# Side chains at the interface of a minibinder and a curlin-associated protein

The target was a curlin-associated protein from Alphaproteobacteria.

Target sequence: MLKRSLLAASLGLAVLALAPTAHAQSRNSIEIRQSGYANELAARVDGHRNRLSLEQRGVRQFISTLQDGTRNGAQVSQEGGDNQAGLSQQGRRNRVVIGQEGWLNDAFSSQSGYGNVVGVAQIGEGHQAITHQEGSNNALGVIQIGRGQFTDVHQSGSGNVTLVIQGGF

Starting minibinder: DKPFKVEVDLEKWGALFFSDADEIEVEFKIYNMNEKHAKDFANFMKRIVEGAAPLSPDPDEFEYEFDLFKKPEYYLFIVKRRRR

Modelled complex:
Amino acid sequence: MLKRSLLAASLGLAVLALAPTAHAQSRNSIEIRQSGYANELAARVDGHRNRLSLEQRGVRQFISTLQDGTRNGAQVSQEGGDNQAGLSQQGRRNRVVIGQEGWLNDAFSSQSGYGNVVGVAQIGEGHQAITHQEGSNNALGVIQIGRGQFTDVHQSGSGNVTLVIQGGF
Amino acid sequence: DKPFKVEVDLEKWGALFFSDADEIEVEFKIYNMNEKHAKDFANFMKRIVEGAAPLSPDPDEFEYEFDLFKKPEYYLFIVKRRRR
Repeated sequence: MLKRSLLAASLGLAVLALAPTAHAQSRNSIEIRQSGYANELAARVDGHRNRLSLEQRGVRQFISTLQDGTRNGAQVSQEGGDNQAGLSQQGRRNRVVIGQEGWLNDAFSSQSGYGNVVGVAQIGEGHQAITHQEGSNNALGVIQIGRGQFTDVHQSGSGNVTLVIQGGF
Repeated sequence: DKPFKVEVDLEKWGALFFSDADEIEVEFKIYNMNEKHAKDFANFMKRIVEGAAPLSPDPDEFEYEFDLFKKPEYYLFIVKRRRR
């Protein structure tokens, strides 16, 4: 489906992506790979030297990304079905990695500032991870394995390091 | 069943992303997980580290090695980072 007018883009191999704002002078790098059925994504990149890599393999998965600034980097990989991922990066040199493998997993990561790093990994079914970082050089990892794990983590300040590892079956 | 538990030096975990050291080694001791779950943990940690590395200011500066070993009471996952 090439038009945005359809309310549920349920057709297989449908790709709905916002055009990157990148041009040669901005030097943003965007890679998108989609395979399967009814996967959807929307990506907006404002600024320059931002890097974005999105991959969806499976069915009915959703990605929404916003990068606003300089040298921010994001990677999202989804395998399975009904997974949802969102991210927002504002500032410089912030890095997000989100990996979802399974079904009905939900991740949202927000970064504001400089040099913050977050990785979210969900394997299984029904996990939810919400992360927020404000400040500089904060590092956060979230790993959820099994079923139905929930975490909501906030970091603010500078140099904070946290790792949350959850397993429930 | 016992809750799984992971022991790690958080300063070394953070150093993988922020330190300029020529070599870093981070050990994760993983308790109360079966082999499948320990491998899943290791693969996801690898995904986080390898995904964040290309996004750094100098993406080719470091190389990474990942190992997972079975021990009598836990699994040992090791991340090594060294300057190219």

All structures and binding effects described here were computed, and confirming them would take experiments.

## Helix 1 beside target V117

The first trial made F17→M in the binder's helix 1, where F17 lay against target V117 and formed a backbone hydrogen bond with target R95. The F17→M form was predicted to grip the target less tightly, so the starting design remained the running best. Methionine kept the hydrogen bond but lost V117, while binder F44 picked up target G99. A flexible chain probably covered the valine less well than a flat ring.

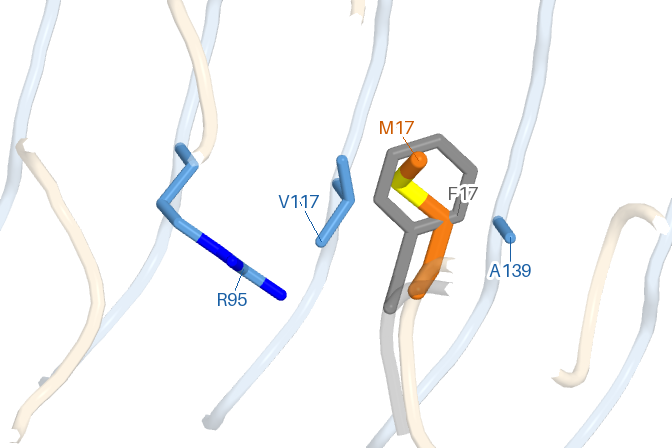
F17→M near target R95, V117 and A139, with the old side chain in gray, the new one in orange and target residues in blue. Throughout, dashed lines are the polar contacts of just the one model drawn; the discussion ignores those that don't recur across predictions.

## The target's C-terminal end

H37→D changed a helix 2 histidine that rested on target F169. Our calculations indicated that the mutation disfavored complex formation, and it was dropped. The variant could not be placed reliably on the target. A short, charged aspartate was plausibly a poor partner for the aromatic ring.

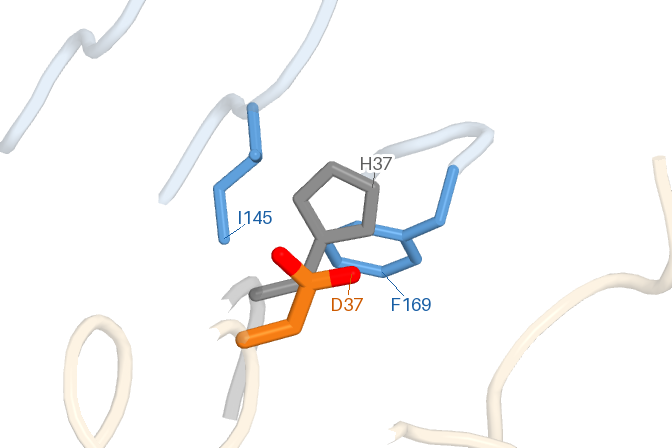
H37→D with target I145 and F169.

F4→Q altered the binder's N-terminal loop, where F4 touched target G167. Honestly, the mutant looked like a wash in the predictions, and F4 stayed. Glutamine met target G168 and F169 instead, binder M33 gained target F169, and binder D40 lost target I123. The loop seemed able to exchange contacts at little cost.

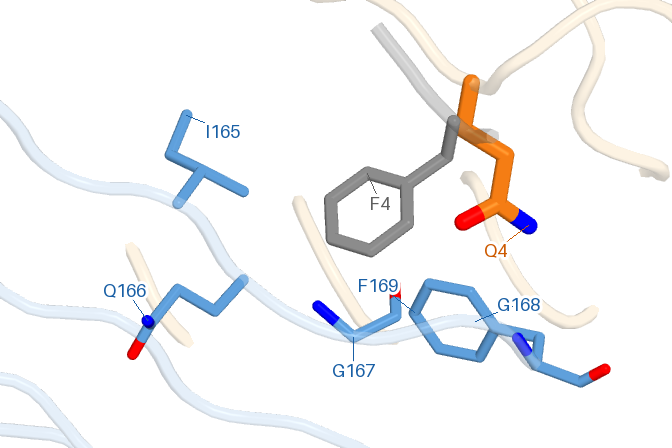
F4→Q beside the target stretch from I165 to F169.

## The helices across the target's strands

F18→I replaced a helix 1 ring that spread over target V117, N137, N138 and A139. In the model, this form held the target less tightly than the running best and was set aside. Isoleucine reached only N137, and binder D40 lost target I123. Hydrophobicity alone was apparently insufficient without the ring's breadth.

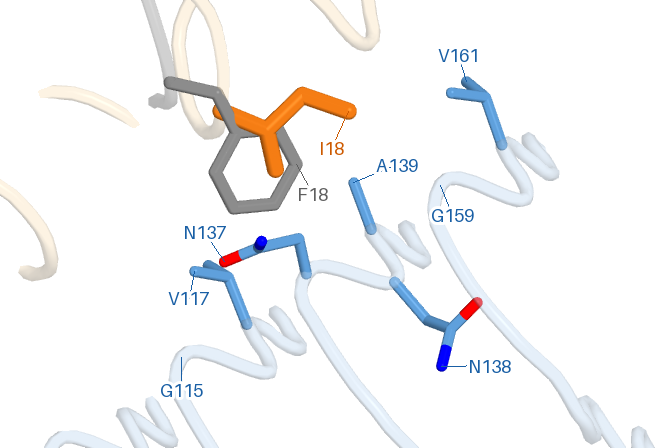
F18→I with target residues including V117, N137, N138 and A139.

F18→T put a small, polar residue in place of that ring on the patch around target V117 and A139. The calculations indicated that it worked against complex formation, so F18 remained. No dependable binding arrangement emerged. Like isoleucine, threonine branches close to the backbone, and it probably could not span the patch.

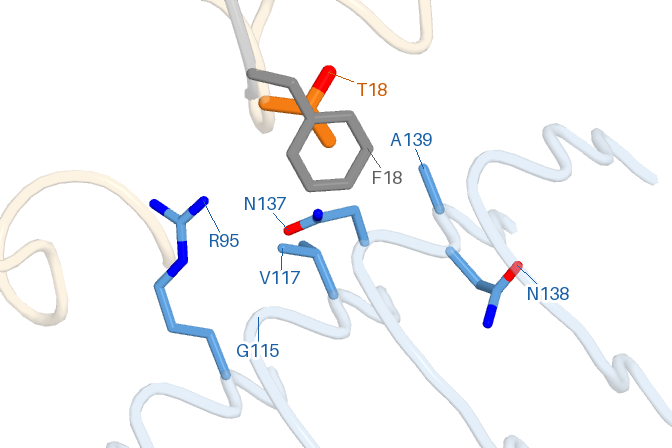
F18→T near target R95, G115, V117 and N137 through A139.

D40→V swapped a helix 2 aspartate, which leaned on target I123, for a hydrophobic residue. The mutant looked like a predicted step backward and was not kept. Valine still touched I123, so the contacts did not explain the result.

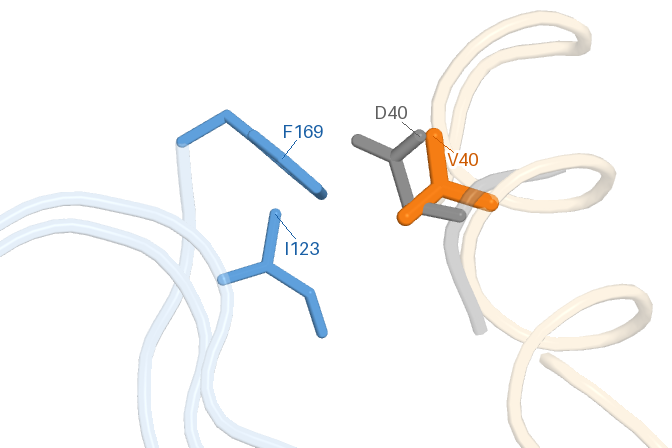
D40→V with target I123 and F169.

R47→W replaced a helix 2 arginine that only grazed target V97, G99, Q100 and E101. This form was expected to grip the target about as tightly as the running best, which kept R47. Tryptophan settled against target V97, I98 and G99, while binder L55 lost target A74. The added packing may have been offset by that loss or by removal of the charge.

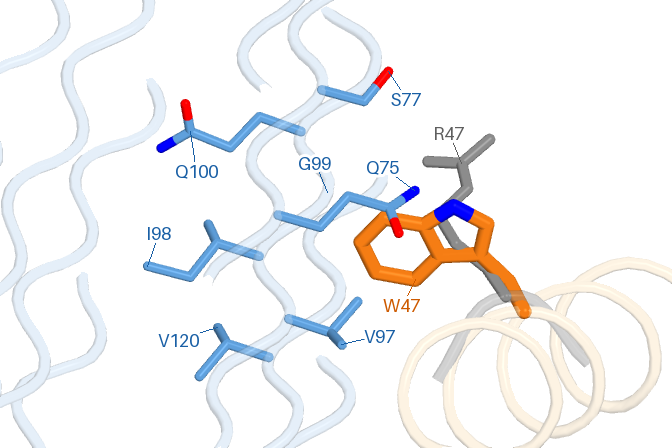
R47→W among target residues including V97, I98, G99 and Q100.

F18→D introduced a charge where the helix 1 ring covered target V117 and N137 through A139. Our calculations indicated that it disfavored the complex, and it was discarded. The model gave no trustworthy placement. Together with isoleucine and threonine, aspartate suggested that this patch preferred a broad, nonpolar side chain.

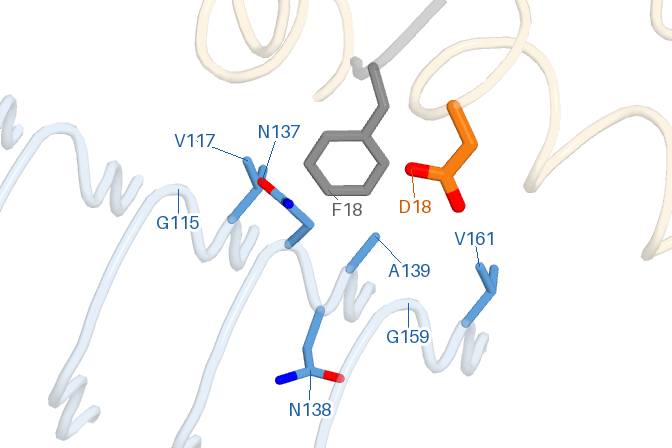
F18→D with target residues including V117, N137, A139 and V161.

F17→D made the same substitution next door, at the residue contacting target V117 and R95. This mutant looked like a step backward in the predictions, leaving the running best unchanged. Its position on the target was uncertain. As with methionine, losing the ring's cover of V117 was a likely cause, perhaps compounded by the cost of shielding a charge from water.

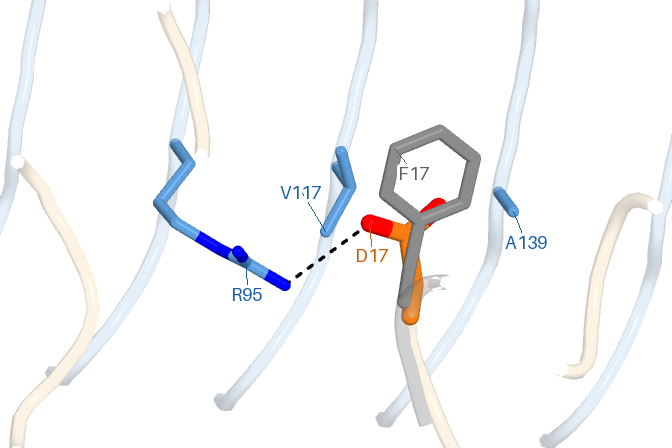
F17→D with target R95, V117 and A139.

## Helix 2 near target Q75

G51→L added a side chain where the binder's glycine lightly brushed target Q75 and V97. The G51→L form was computed to hold the target less tightly, so glycine stayed. No convincing bound structure resulted. The helix probably ran too close to the target here to leave room for leucine.

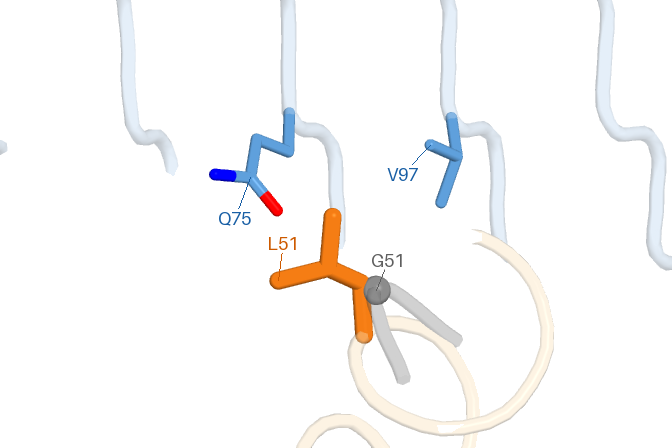
G51→L with target Q75 and V97.

P54→E replaced a helix 2 proline that made a backbone hydrogen bond with target R51. Our calculations indicated that the mutation strongly favored complex formation, and this variant became the running best. Glutamate preserved that bond and added a hydrogen bond to target Q75. Binder L55 also gained contact with Q75, and binder H37 with target I145. The carboxylate likely suited the glutamine's amide, a good hydrogen bond donor, and removing proline may also have eased strain in the helix.

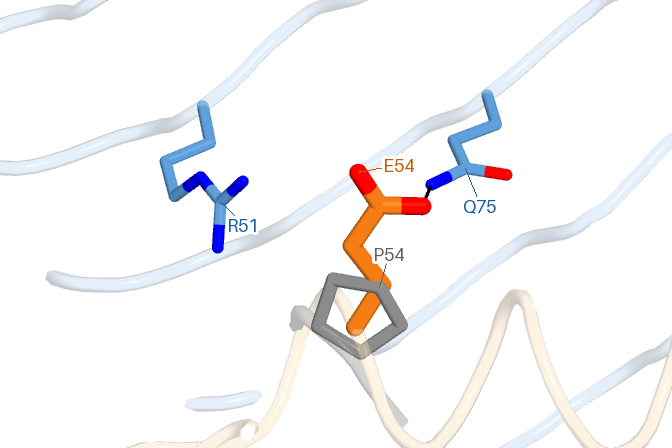
P54→E with target R51 and Q75.

## Helix 2 near target E101 and I123

D40→A, made on the design carrying E54, shortened the binder residue lying against target I123. Honestly, the modelled mutant looked like a step backward, and D40 was retained. Alanine scarcely reached I123. Since valine had kept that contact and also fared worse, aspartate's charge or polarity may have contributed something the contacts did not reveal.

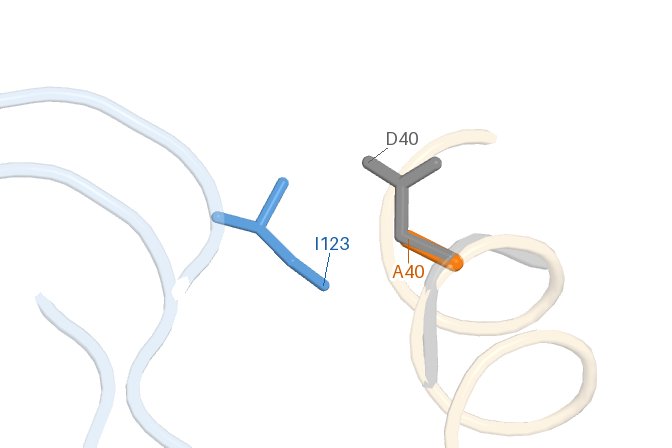
D40→A with target I123.

N43→R lengthened a helix 2 residue that had no consistent contact with the target. The N43→R form was predicted to grip more tightly, and R43 joined E54 in the running best. Arginine formed a salt bridge with target E101. Its length and positive charge probably let it engage an acidic group that the short, neutral asparagine had left unused.

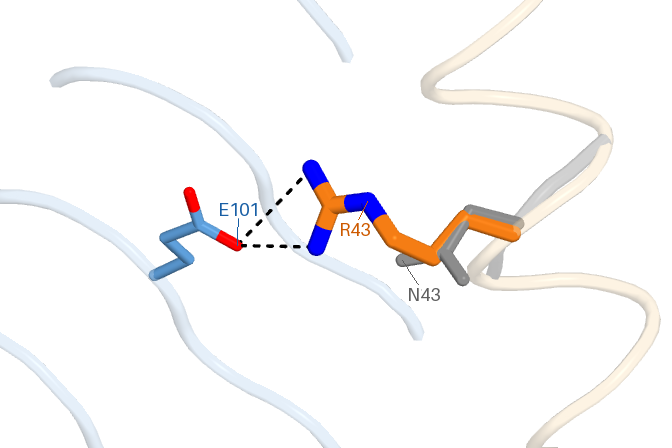
N43→R with target E101.

F44→A removed a helix 2 ring that contacted target G99, E101, A121 and I123. The calculations indicated that it favored complex formation, so A44 was carried forward with R43 and E54. Alanine touched target I143, and contacts shifted widely. Binder L10, W13 and I48 gained target L163, G141 and A121, respectively, while binder F28, H37 and L55 lost target L163, I145 and Q75. The ring may have propped the surfaces apart, with alanine allowing a better overall fit.

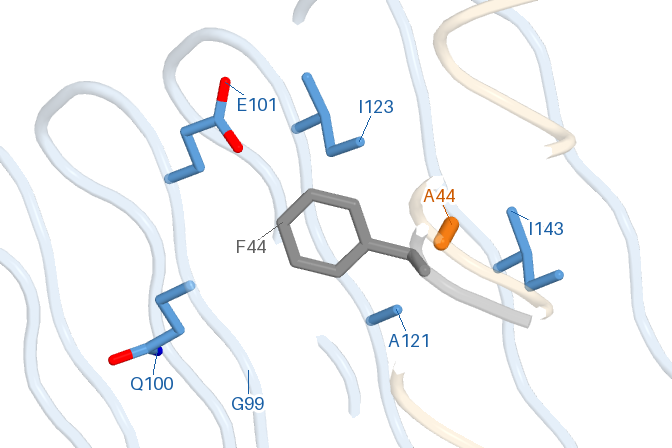
F44→A with target G99, Q100, E101, A121, I123 and I143.

## The binder's N-terminal loop

F4→L changed a loop residue that, in the running best, touched target I165, Q166, G167 and F169. The mutant looked like a wash in the calculations and was not adopted. Leucine kept only I165 and Q166, while binder H37 and F41 both gained target I145. As with glutamine, gains elsewhere may have balanced the loss of the ring.

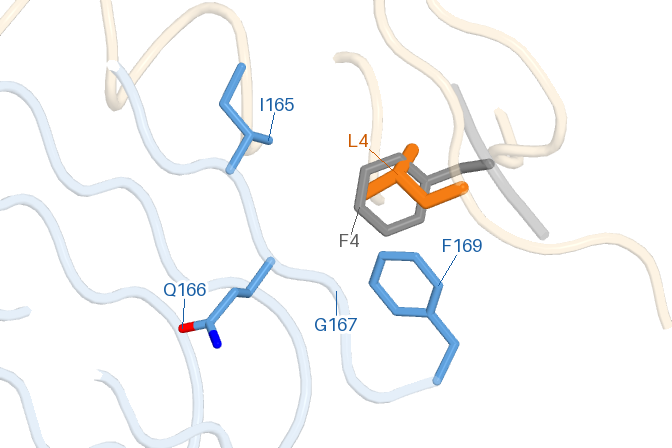
F4→L with target I165, Q166, G167 and F169.

## The whole interface

The best design overall carried N43→R/F44→A/P54→E. It ranked far above the start in predicted binding, and its interface was modelled with confidence.

Final sequence: DKPFKVEVDLEKWGALFFSDADEIEVEFKIYNMNEKHAKDFARAMKRIVEGAAELSPDPDEFEYEFDLFKKPEYYLFIVKRRRR

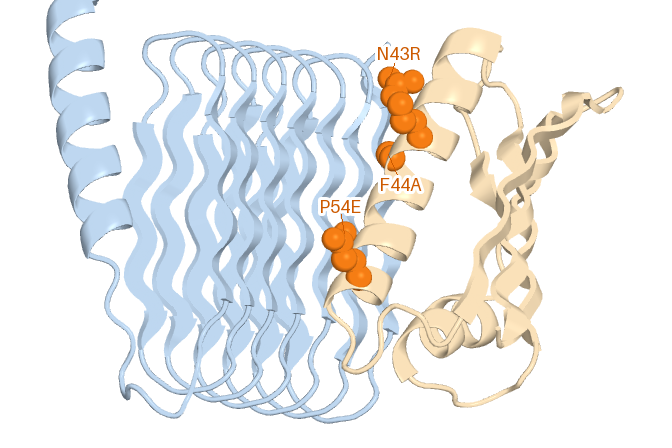
The final complex, with the target in pale blue, the binder in pale orange and the side chains of N43→R/F44→A/P54→E as orange spheres.

The predictions favored a binder that covered the target's strands with nonpolar side chains. Binder F17 and F18, around target V117, outperformed every replacement tried, suggesting a need for aromatic rings there. Binder V6, L10, W13, F41, M45 and I48 covered the region around target I143, L163 and I165, although no trial tested them.

Along helix 2, the predictions favored small residues at binder positions 44 and 51, histidine at 37 against target F169, and aspartate at 40 beside target I123. They also favored long polar side chains with matching partners: arginine at 43 for target E101, and glutamate at 54 for target Q75. Binder positions 4 and 47 tolerated the alternatives tried. The changes to avoid in the binder, by these estimates, were removing the rings at 17 or 18, placing aspartate at 37, trading D40 for a small nonpolar residue, and adding bulk at 44 or 51.